The target is the Na+-translocating membrane potential-generating system MpsC domain-containing protein from Vallitalea.

Target sequence: MTKGQLEALISNKMVAFQREQLGRGAEGAKTYISNDMIVIRMKKSLTPAEKQLAMTKQGQGLIKEIRIQLESIIRPKLEELMESLTGAKVISIHNDISTKTGERIDMFIFNCNLEEQLKLD

Starting minibinder: SNPLRYLLYIEELQLVLVIVYSKEEGTAKVYFHAFNPKAWIPSDKDKKEITKRILEYLKKGITKKKKLYKFVKKLLINFNDDEEKLEKLKAN

In silico complex, binder last:
């Protein structure tokens, strides 16, 4: 399996995960594997309700608060997904969303160098 | 101890297996991912049997990826063929 194949697989599974767990219709994802890290950029469309809220600073704050709580609830499932795709253990997760663009960035730190693992094939 | 990790792409089935083998514990974890959304995924029952057979193979000390890949590919194709035969019988 090449790095590019794994990146494509992770992107597709992450879009599906967001739809299944959060009801979000992500437009696409791009995944980057570098050493012990995976970065995922998702072009997440805000829901129609969230688009209305995002027109104000107060609404932008509400969107972020709700998403922070939802992410903490689903975090174990998100870690399981990433471990199932890499065979490596997640040490930490970092994420944020732009309420202006609807773009979401997830960063995962793993317990090993994923690029080196792929080369040892 | 560091487990052995194998990321196997079975192109004929559009199926990815992620295998984590701990020699010290004598255990294996196998994850199944469809690379193509319409790709076949083994049943939960068949996943358990496939995992058992992969572990038995690895316990023999045959840990080189090329040999493991050939074994896994043949194993999965056999399970897929049996499932296709069963579905054709039900359709008739």
């Amino acid at each position: 399996m090449t790095k590019g194949q794994l990146e494509a697989l992770i992107s597709n599974k992450m879009v599906a995960f967001q739809r299944e767990q959060l009801g979000r219709g992500a437009e696409g994802a791009k995944t980057y594997i570098s050493n012990d890290m995976i970065v995922i950029r998702m072009k997440k469309s805000l829901t129609p309700a969230e688009k209305q809220l995002a027109m104000t600073k107060q609404g932008q704050g509400l969107i972020k608060e709700i998403r922070i709580q939802l992410e903490s609830i689903i975090r174990p499932k998100l870690e399981e997904l990433m471990e199932s795709l890499t065979g490596a253990k997640v040490i930490s997760i970092h994420n944020d969303i732009s309420t202006k663009t609807g773009e979401r960035i997830d960063m995962f730190i793993f317990n090993c160098n994923l690029e080196e693992q792929l080369k040892l094939d | 101890s560091n487990p052995l990790r194998y990321l196997l792409y079975i192109e004929e089935l559009q199926l990815v297996l992620v295998i984590v083998y701990s020699k010290e514990e004598g255990t294996a974890k196998v994850y199944f991912h469809a690379f193509n959304p319409k790709a076949w995924i083994p049943s939960d029952k068949d996943k358990k049997e496939i995992t058992k057979r992969i572990l038995e193979y690895l316990k023999k000390g045959i840990t080189k990826k090329k040999k493991l890949y050939k074994f896994v590919k043949k194993l999965l194709i056999n399970f897929n063929d049996d499932e296709e035969k069963l579905e054709k019988l039900k359709a008739n």

All structures and binding outcomes here are computed predictions, not measurements.

## Mutant 1: A34I

Problem: The backbone of binder Ala34, on strand 3, hydrogen-bonds to target Lys13. Would A34I outcompete its parent, the best design so far?

Solution: No, it is predicted to lose, so the parent stays. No reliable binding pose emerges. The branched side chain may crowd a place where the backbone must approach closely.

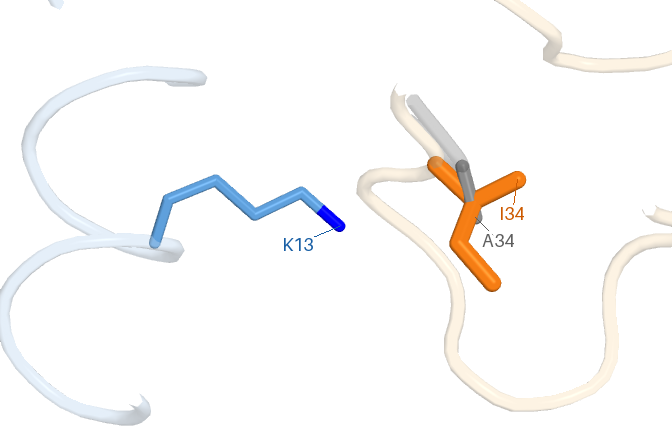
A34I overlaid on the parent's pose near target Lys13, with the old side chain gray, the new one orange and target residues blue. In every panel, a dashed line is a polar contact in that particular model; the text follows the consensus of the predictions, so the two can differ.

## Mutant 2: V20Q

Problem: Binder Val20, on strand 2, rests against target Gly87. Is binding gained or reduced with V20Q?

Solution: Predicted binding is reduced, and valine stays. Glutamine keeps the contact and adds a hydrogen bond to the Gly87 backbone, which perhaps fails to repay the cost of stripping water from its amide.

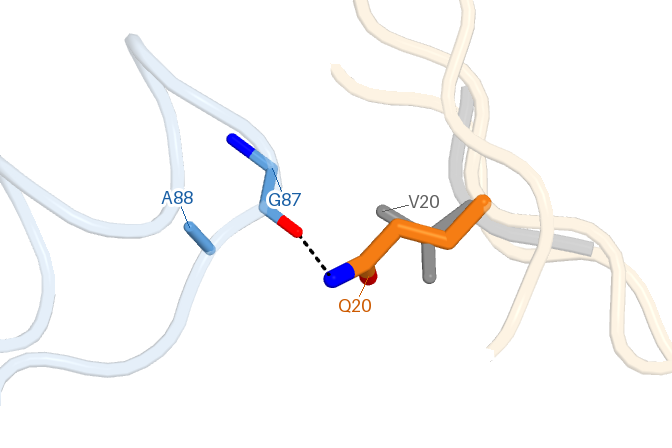
V20Q beside target Gly87 and Ala88.

## Mutant 3: F35I

Problem: Phe35, in a binder loop, lies against target Gln5 and Leu9. Does F35I bind more tightly or more loosely than the parent?

Solution: More loosely, by prediction, so it is dropped. Its placement on the target is uncertain. Isoleucine probably cannot cover this helix surface as a flat ring does.

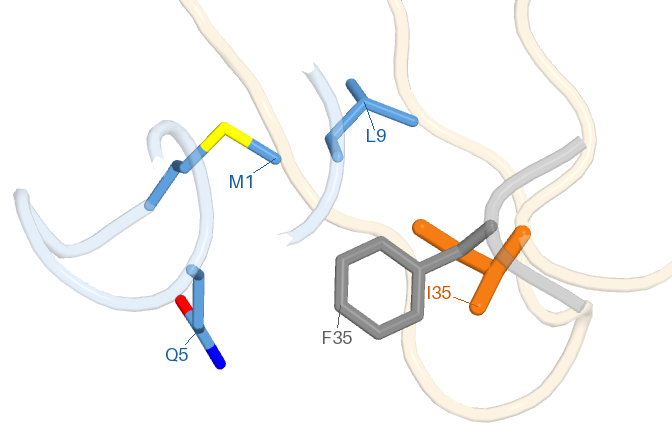
F35I with target Met1, Gln5 and Leu9.

## Mutant 4: H33K

Problem: Binder His33, on strand 3, touches target Leu9, Lys13, Ser84 and Leu85 and hydrogen-bonds to the Ser84 backbone. True or false: H33K weakens binding.

Solution: True, predicted binding weakens, and histidine stays. The mutant finds no dependable pose. Lysine lacks the compact ring and may be repelled by target Lys13.

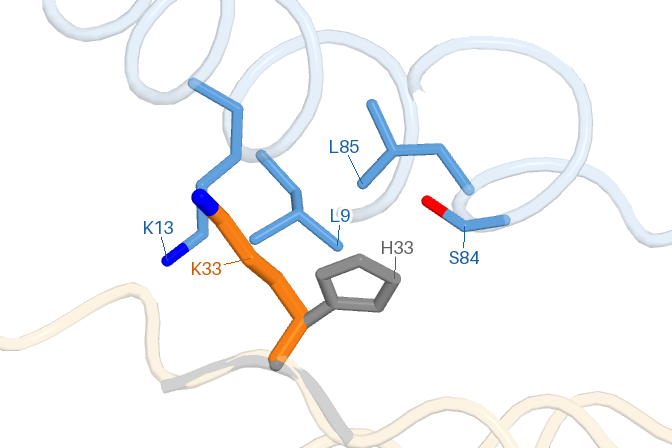
H33K overlaid on the parent's pose among target Leu9, Lys13, Ser84 and Leu85.

## Mutant 5: Y9L

Problem: Binder Tyr9, on strand 1, meets target Met1 and Gln5. True or false: Y9L no longer binds as well as the parent.

Solution: True, it is expected to bind far less well and is discarded. No convincing complex forms, suggesting that leucine cannot replace tyrosine's reach and broad face.

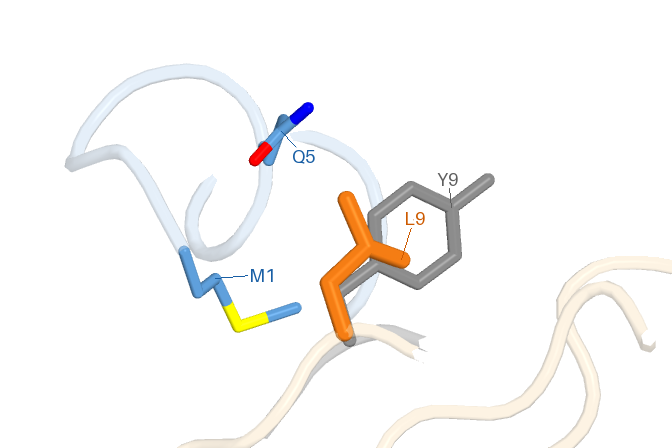
Y9L overlaid on the parent's pose near target Met1 and Gln5.

## Mutant 6: E11K

Problem: Glu11, in a binder loop, only grazes target Gln5. Briefly, what does E11K do to binding?

Solution: It greatly improves predicted binding, and this mutant becomes the parent. Lys11 makes no lasting target contact, so contacts do not explain the gain. The charge reversal might act at a distance or through the binder's own loop.

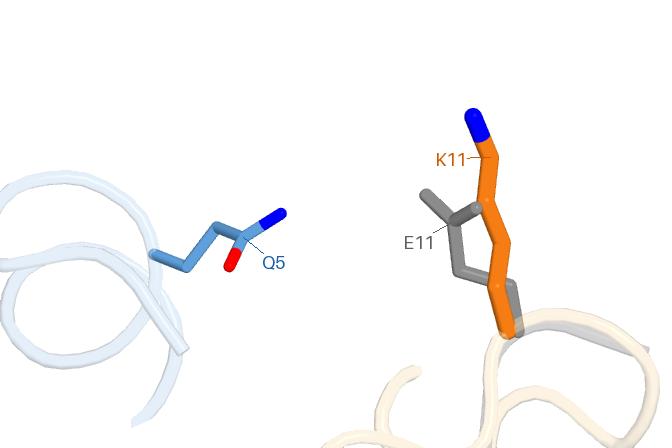
E11K near target Gln5.

## Mutant 7: R5E

Problem: Binder Arg5, on strand 1, touches target Gly87, Ala88 and Gln117 and hydrogen-bonds to the Gly87 backbone. Would R5E outcompete the parent?

Solution: No, it is predicted to lose badly, and arginine stays. The pose becomes uncertain. Glutamate is shorter and cannot donate a hydrogen bond to a backbone carbonyl, so it probably suits this target loop poorly.

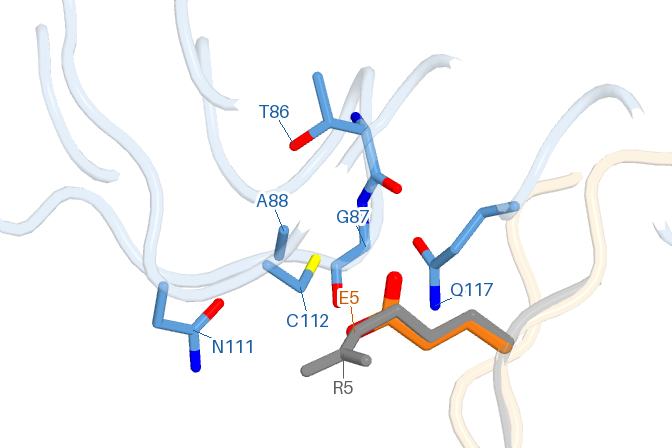
R5E overlaid on the parent's pose near target Gly87, Ala88 and Gln117.

## Mutant 8: F35Y

Problem: Binder Phe35 covers target Gln5 and Leu9. Is binding gained or reduced with F35Y?

Solution: Gained, in the prediction, and F35Y joins E11K in the parent. Tyrosine touches the same residues, so the contacts offer no clear explanation. Its hydroxyl may suit a partly exposed site while the ring preserves packing.

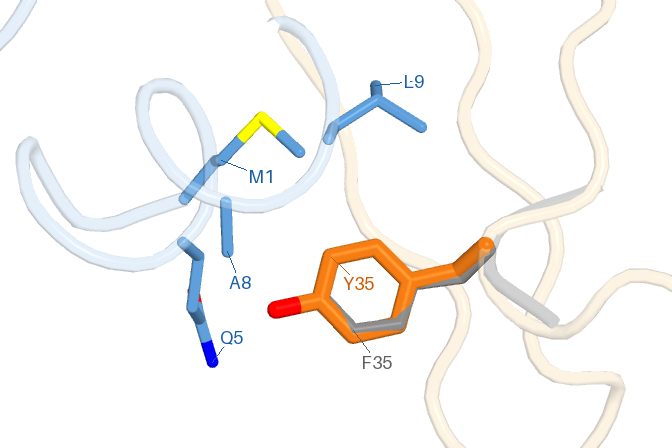
F35Y with target Met1, Gln5, Ala8 and Leu9.

## Mutant 9: Y31N

Problem: Binder Tyr31, on strand 3, leans on target Ser84. Would you expect Y31N to bind more tightly or more loosely than the parent?

Solution: Neither; predicted binding is about the same, and the parent stays. Asparagine still reaches Ser84, although binder His33 loses touch with target Lys13. The ring at position 31 seems dispensable.

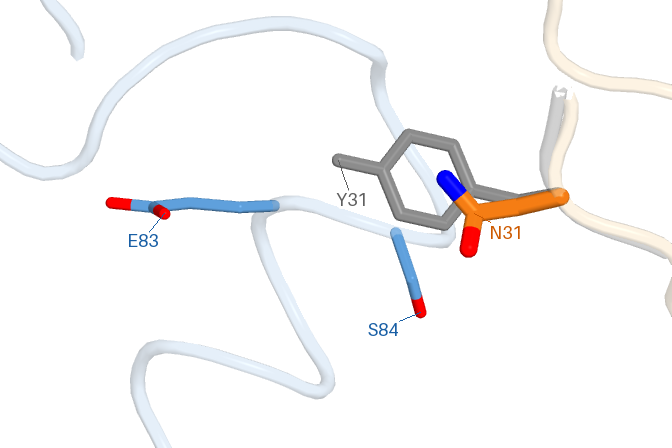
Y31N beside target Glu83 and Ser84.

## Mutant 10: L7H

Problem: Binder Leu7, on strand 1, nestles against target Met1 and Leu6. True or false: L7H makes a weaker binder.

Solution: False; modelled binding barely shifts, and the parent is retained. Histidine keeps both contacts, adds target Thr86 and Leu118, and hydrogen-bonds to the Leu85 and Thr86 backbones, while its own backbone bonds to target Asp121. Losses elsewhere may offset this: binder His33 leaves target Lys13, and binder Tyr35 leaves target Gln5.

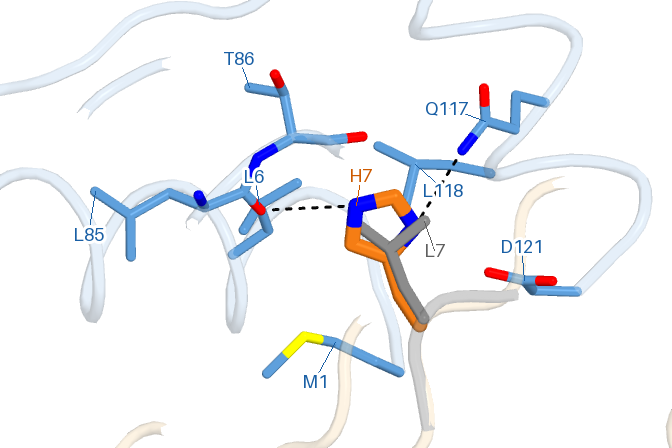
L7H among target Met1, Leu6, Leu85, Thr86, Leu118 and Asp121.

## Mutant 11: Y31T

Problem: Binder Tyr31 still contacts target Ser84. True or false: with Y31T, binding falls short of the parent's.

Solution: True, computed binding is weaker, so tyrosine stays. Threonine touches Ser84 and bonds to its backbone, but binder His33 loses a hydrogen bond to Ser84 and its contact with target Lys13. Since Y31N tolerates the latter loss, the missing bond is the likelier cause.

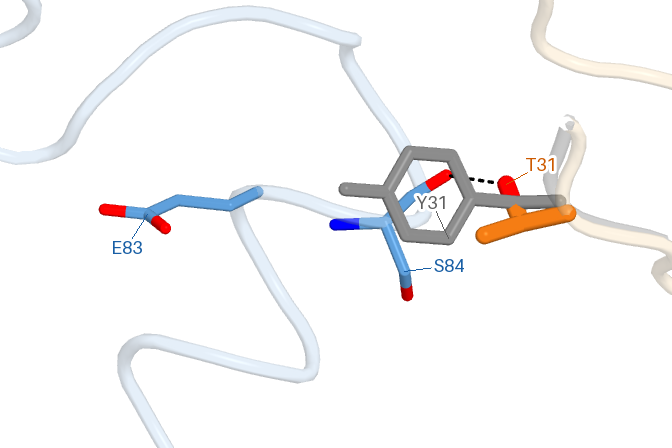
Y31T beside target Glu83 and Ser84.

## Mutant 12: R5H

Problem: Binder Arg5 spans target Gly87, Ala88 and Gln117. In short, how does R5H affect binding?

Solution: It impairs predicted binding and is dropped. Histidine keeps the Gly87 backbone bond and adds a hydrogen bond to Gln117, but no longer touches Ala88. Arginine's length or positive charge probably matters too.

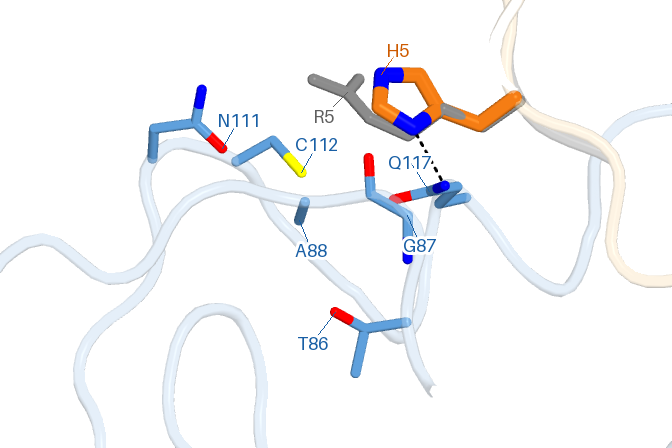
R5H with target Gly87, Ala88 and Gln117.

## Mutant 13: L7F, Y31E, H33F, Y35K

Problem: Binder Leu7 touches target Met1 and Leu6, and binder Tyr35 touches Gln5 and Leu9. Binder Tyr31 and His33 share target Ser84, with His33 also reaching Leu9, Lys13 and Leu85. Would a mutant combining L7F, Y31E, H33F and Y35K outcompete the parent?

Solution: No, it is expected to lose heavily, and none is kept. No trustworthy pose appears. Removing the His33 hydrogen bonds and the Tyr35 ring may contribute, but the effects cannot be separated.

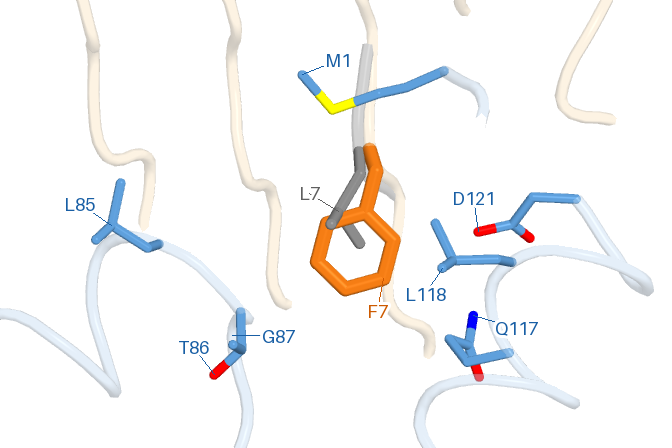
L7F overlaid on the parent's pose near target Met1, Leu85, Thr86 and Leu118.

## Mutant 14: R5M, Y9F, V16M, H33Q

Problem: Binder Arg5 and His33 hydrogen-bond to target Gly87 and Ser84, respectively. Binder Tyr9 meets target Met1 and Gln5, and Val16, on binder strand 2, meets Met1 and Leu9. Is binding gained or reduced with R5M, Y9F, V16M and H33Q together?

Solution: Sharply reduced, by prediction, so the parent stands. The complex is poorly defined. Methionine cannot replace arginine's hydrogen bond, though no single mutation can be blamed.

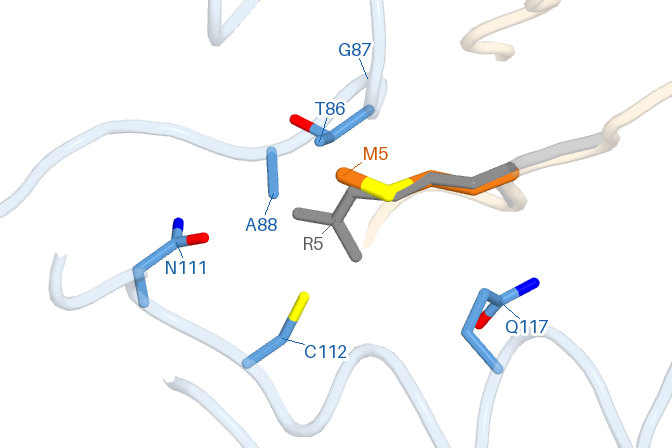
R5M overlaid on the parent's pose near target Gly87, Ala88 and Gln117.

## Mutant 15: Y35L

Problem: Binder Tyr35 lies over target Gln5 and Leu9. Can you tell whether Y35L binds more tightly or more loosely than the parent?

Solution: Far more loosely in the prediction, so tyrosine stays. Leucine only brushes Leu9, and binder His33 loses a hydrogen bond to target Ser84. As with F35I, hydrophobicity seems insufficient without a ring.

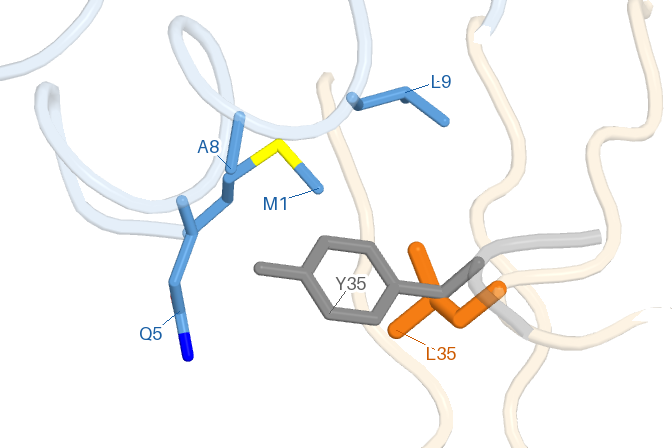
Y35L with target Met1, Gln5, Ala8 and Leu9.

## Mutant 16: K65R

Problem: Binder Lys65, on helix 2, touches target Asp121. True or false: K65R weakens binding.

Solution: False; predicted binding hardly moves, and lysine stays. Arginine keeps the contact and adds a salt bridge, which may be worth little at the target's chain end, where motion and water compete with pairing.

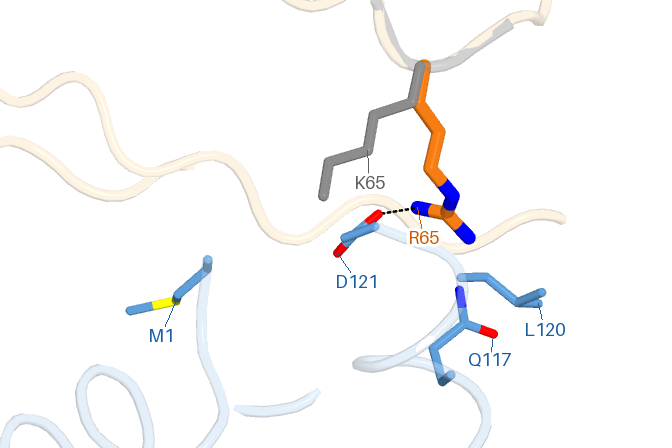
K65R near target Leu120 and Asp121.

## Mutant 17: L7I, N36S, N80M, E83P

Problem: Binder Leu7 contacts target Met1 and Leu6. The binder's Asn36 and Asn80, in loops, and Glu83, on helix 3, have no persistent target contact. True or false: with L7I, N36S, N80M and E83P, binding falls below the parent's.

Solution: False; it is predicted to bind better, and all four carry forward. Ile7 touches target Met1 and Thr86, the other three remain without stable contacts, and binder His33 loses target Lys13. Repacking or effects on the binder's fold could be responsible, but no mutation is isolated.

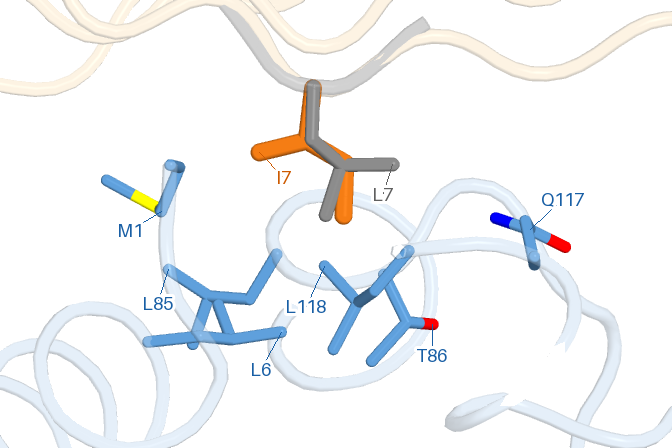
L7I among target Met1, Leu6, Leu85 and Thr86.

## Mutant 18: R5G, V18Y, V20A, A34T

Problem: Binder Arg5 and Val20 meet target Gly87, Val18 on binder strand 2 sits against target Ser84 and Leu85, and binder Ala34 bonds to target Lys13. Briefly, what do R5G, V18Y, V20A and A34T do together?

Solution: They severely impair predicted binding and are discarded. No reliable pose remains. Trimming two side chains while enlarging two others may create both gaps and crowding, with each mutation's share unknown.

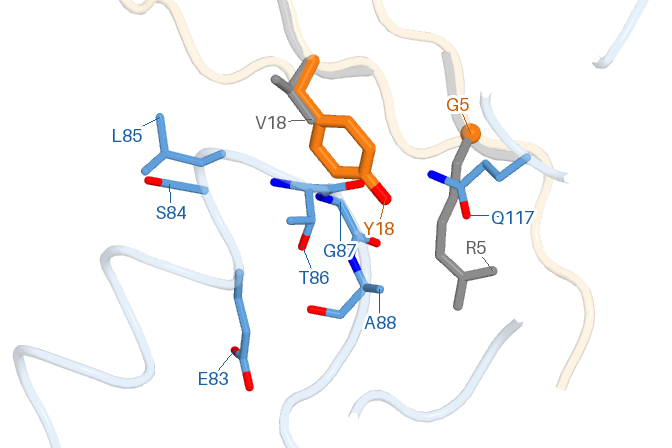
V18Y and R5G overlaid on the parent's pose near target Ser84, Leu85, Gly87 and Gln117.

## Mutant 19: V18L

Problem: Binder Val18 fits against target Ser84 and Leu85. Would V18L outcompete the parent?

Solution: No, it is predicted to lose by a wide margin, and valine stays. Leucine touches target Leu85, Thr86 and Gly87, while binder Arg5, Ile7 and Val20 lose target Ala88, Thr86 and Gly87, respectively. The longer side chain apparently displaces its neighbors.

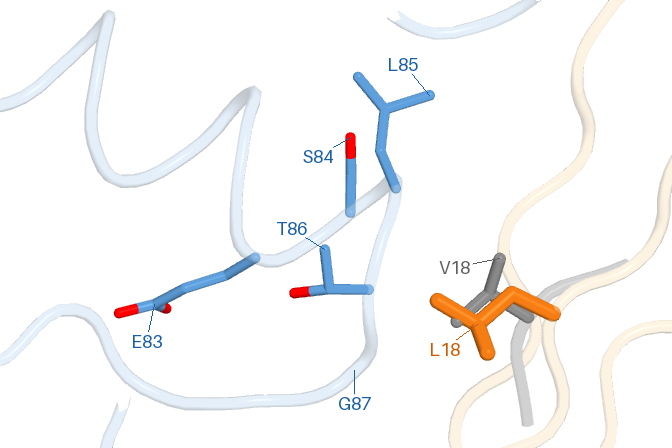
V18L with target Ser84, Leu85, Thr86 and Gly87.

## The resulting design

The best design is mutant 17, carrying L7I, E11K, F35Y, N36S, N80M and E83P. It has a confidently modelled interface and is predicted to bind far better than the starting design.

Final sequence: SNPLRYILYIKELQLVLVIVYSKEEGTAKVYFHAYSPKAWIPSDKDKKEITKRILEYLKKGITKKKKLYKFVKKLLINFMDDPEKLEKLKAN

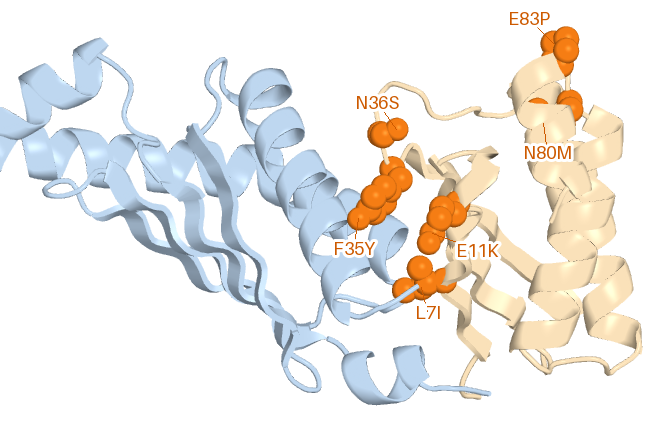
The whole final complex, with the target pale blue, the binder pale orange and side chains that differ from the start as orange spheres.

## What this target wants

Along the target's Met1, Gln5 and Leu9, the predictions favor aromatic rings at binder positions 9 and 35, with tyrosine the best tried at each. Binder Ile7 and Val16 complete this patch, though position 7 also tolerates histidine.

Around target Ser84 to Ala88, they favor binder Arg5 and His33 for hydrogen bonds to the backbone, and compact valines at 18 and 20. Small Ala34 suits the approach to target Lys13, and binder position 31 accepts tyrosine or asparagine better than threonine. Lysine is strongly preferred to glutamate at binder position 11, despite lacking a stable contact.

The predictions argue against swapping the rings at 9 and 35 for aliphatic side chains, enlarging 18, 20 or 34, shortening Arg5 or reversing its charge, and placing lysine at 33. An extra hydrogen bond or salt bridge does not by itself improve predicted binding, so preserving the neighboring fit comes first.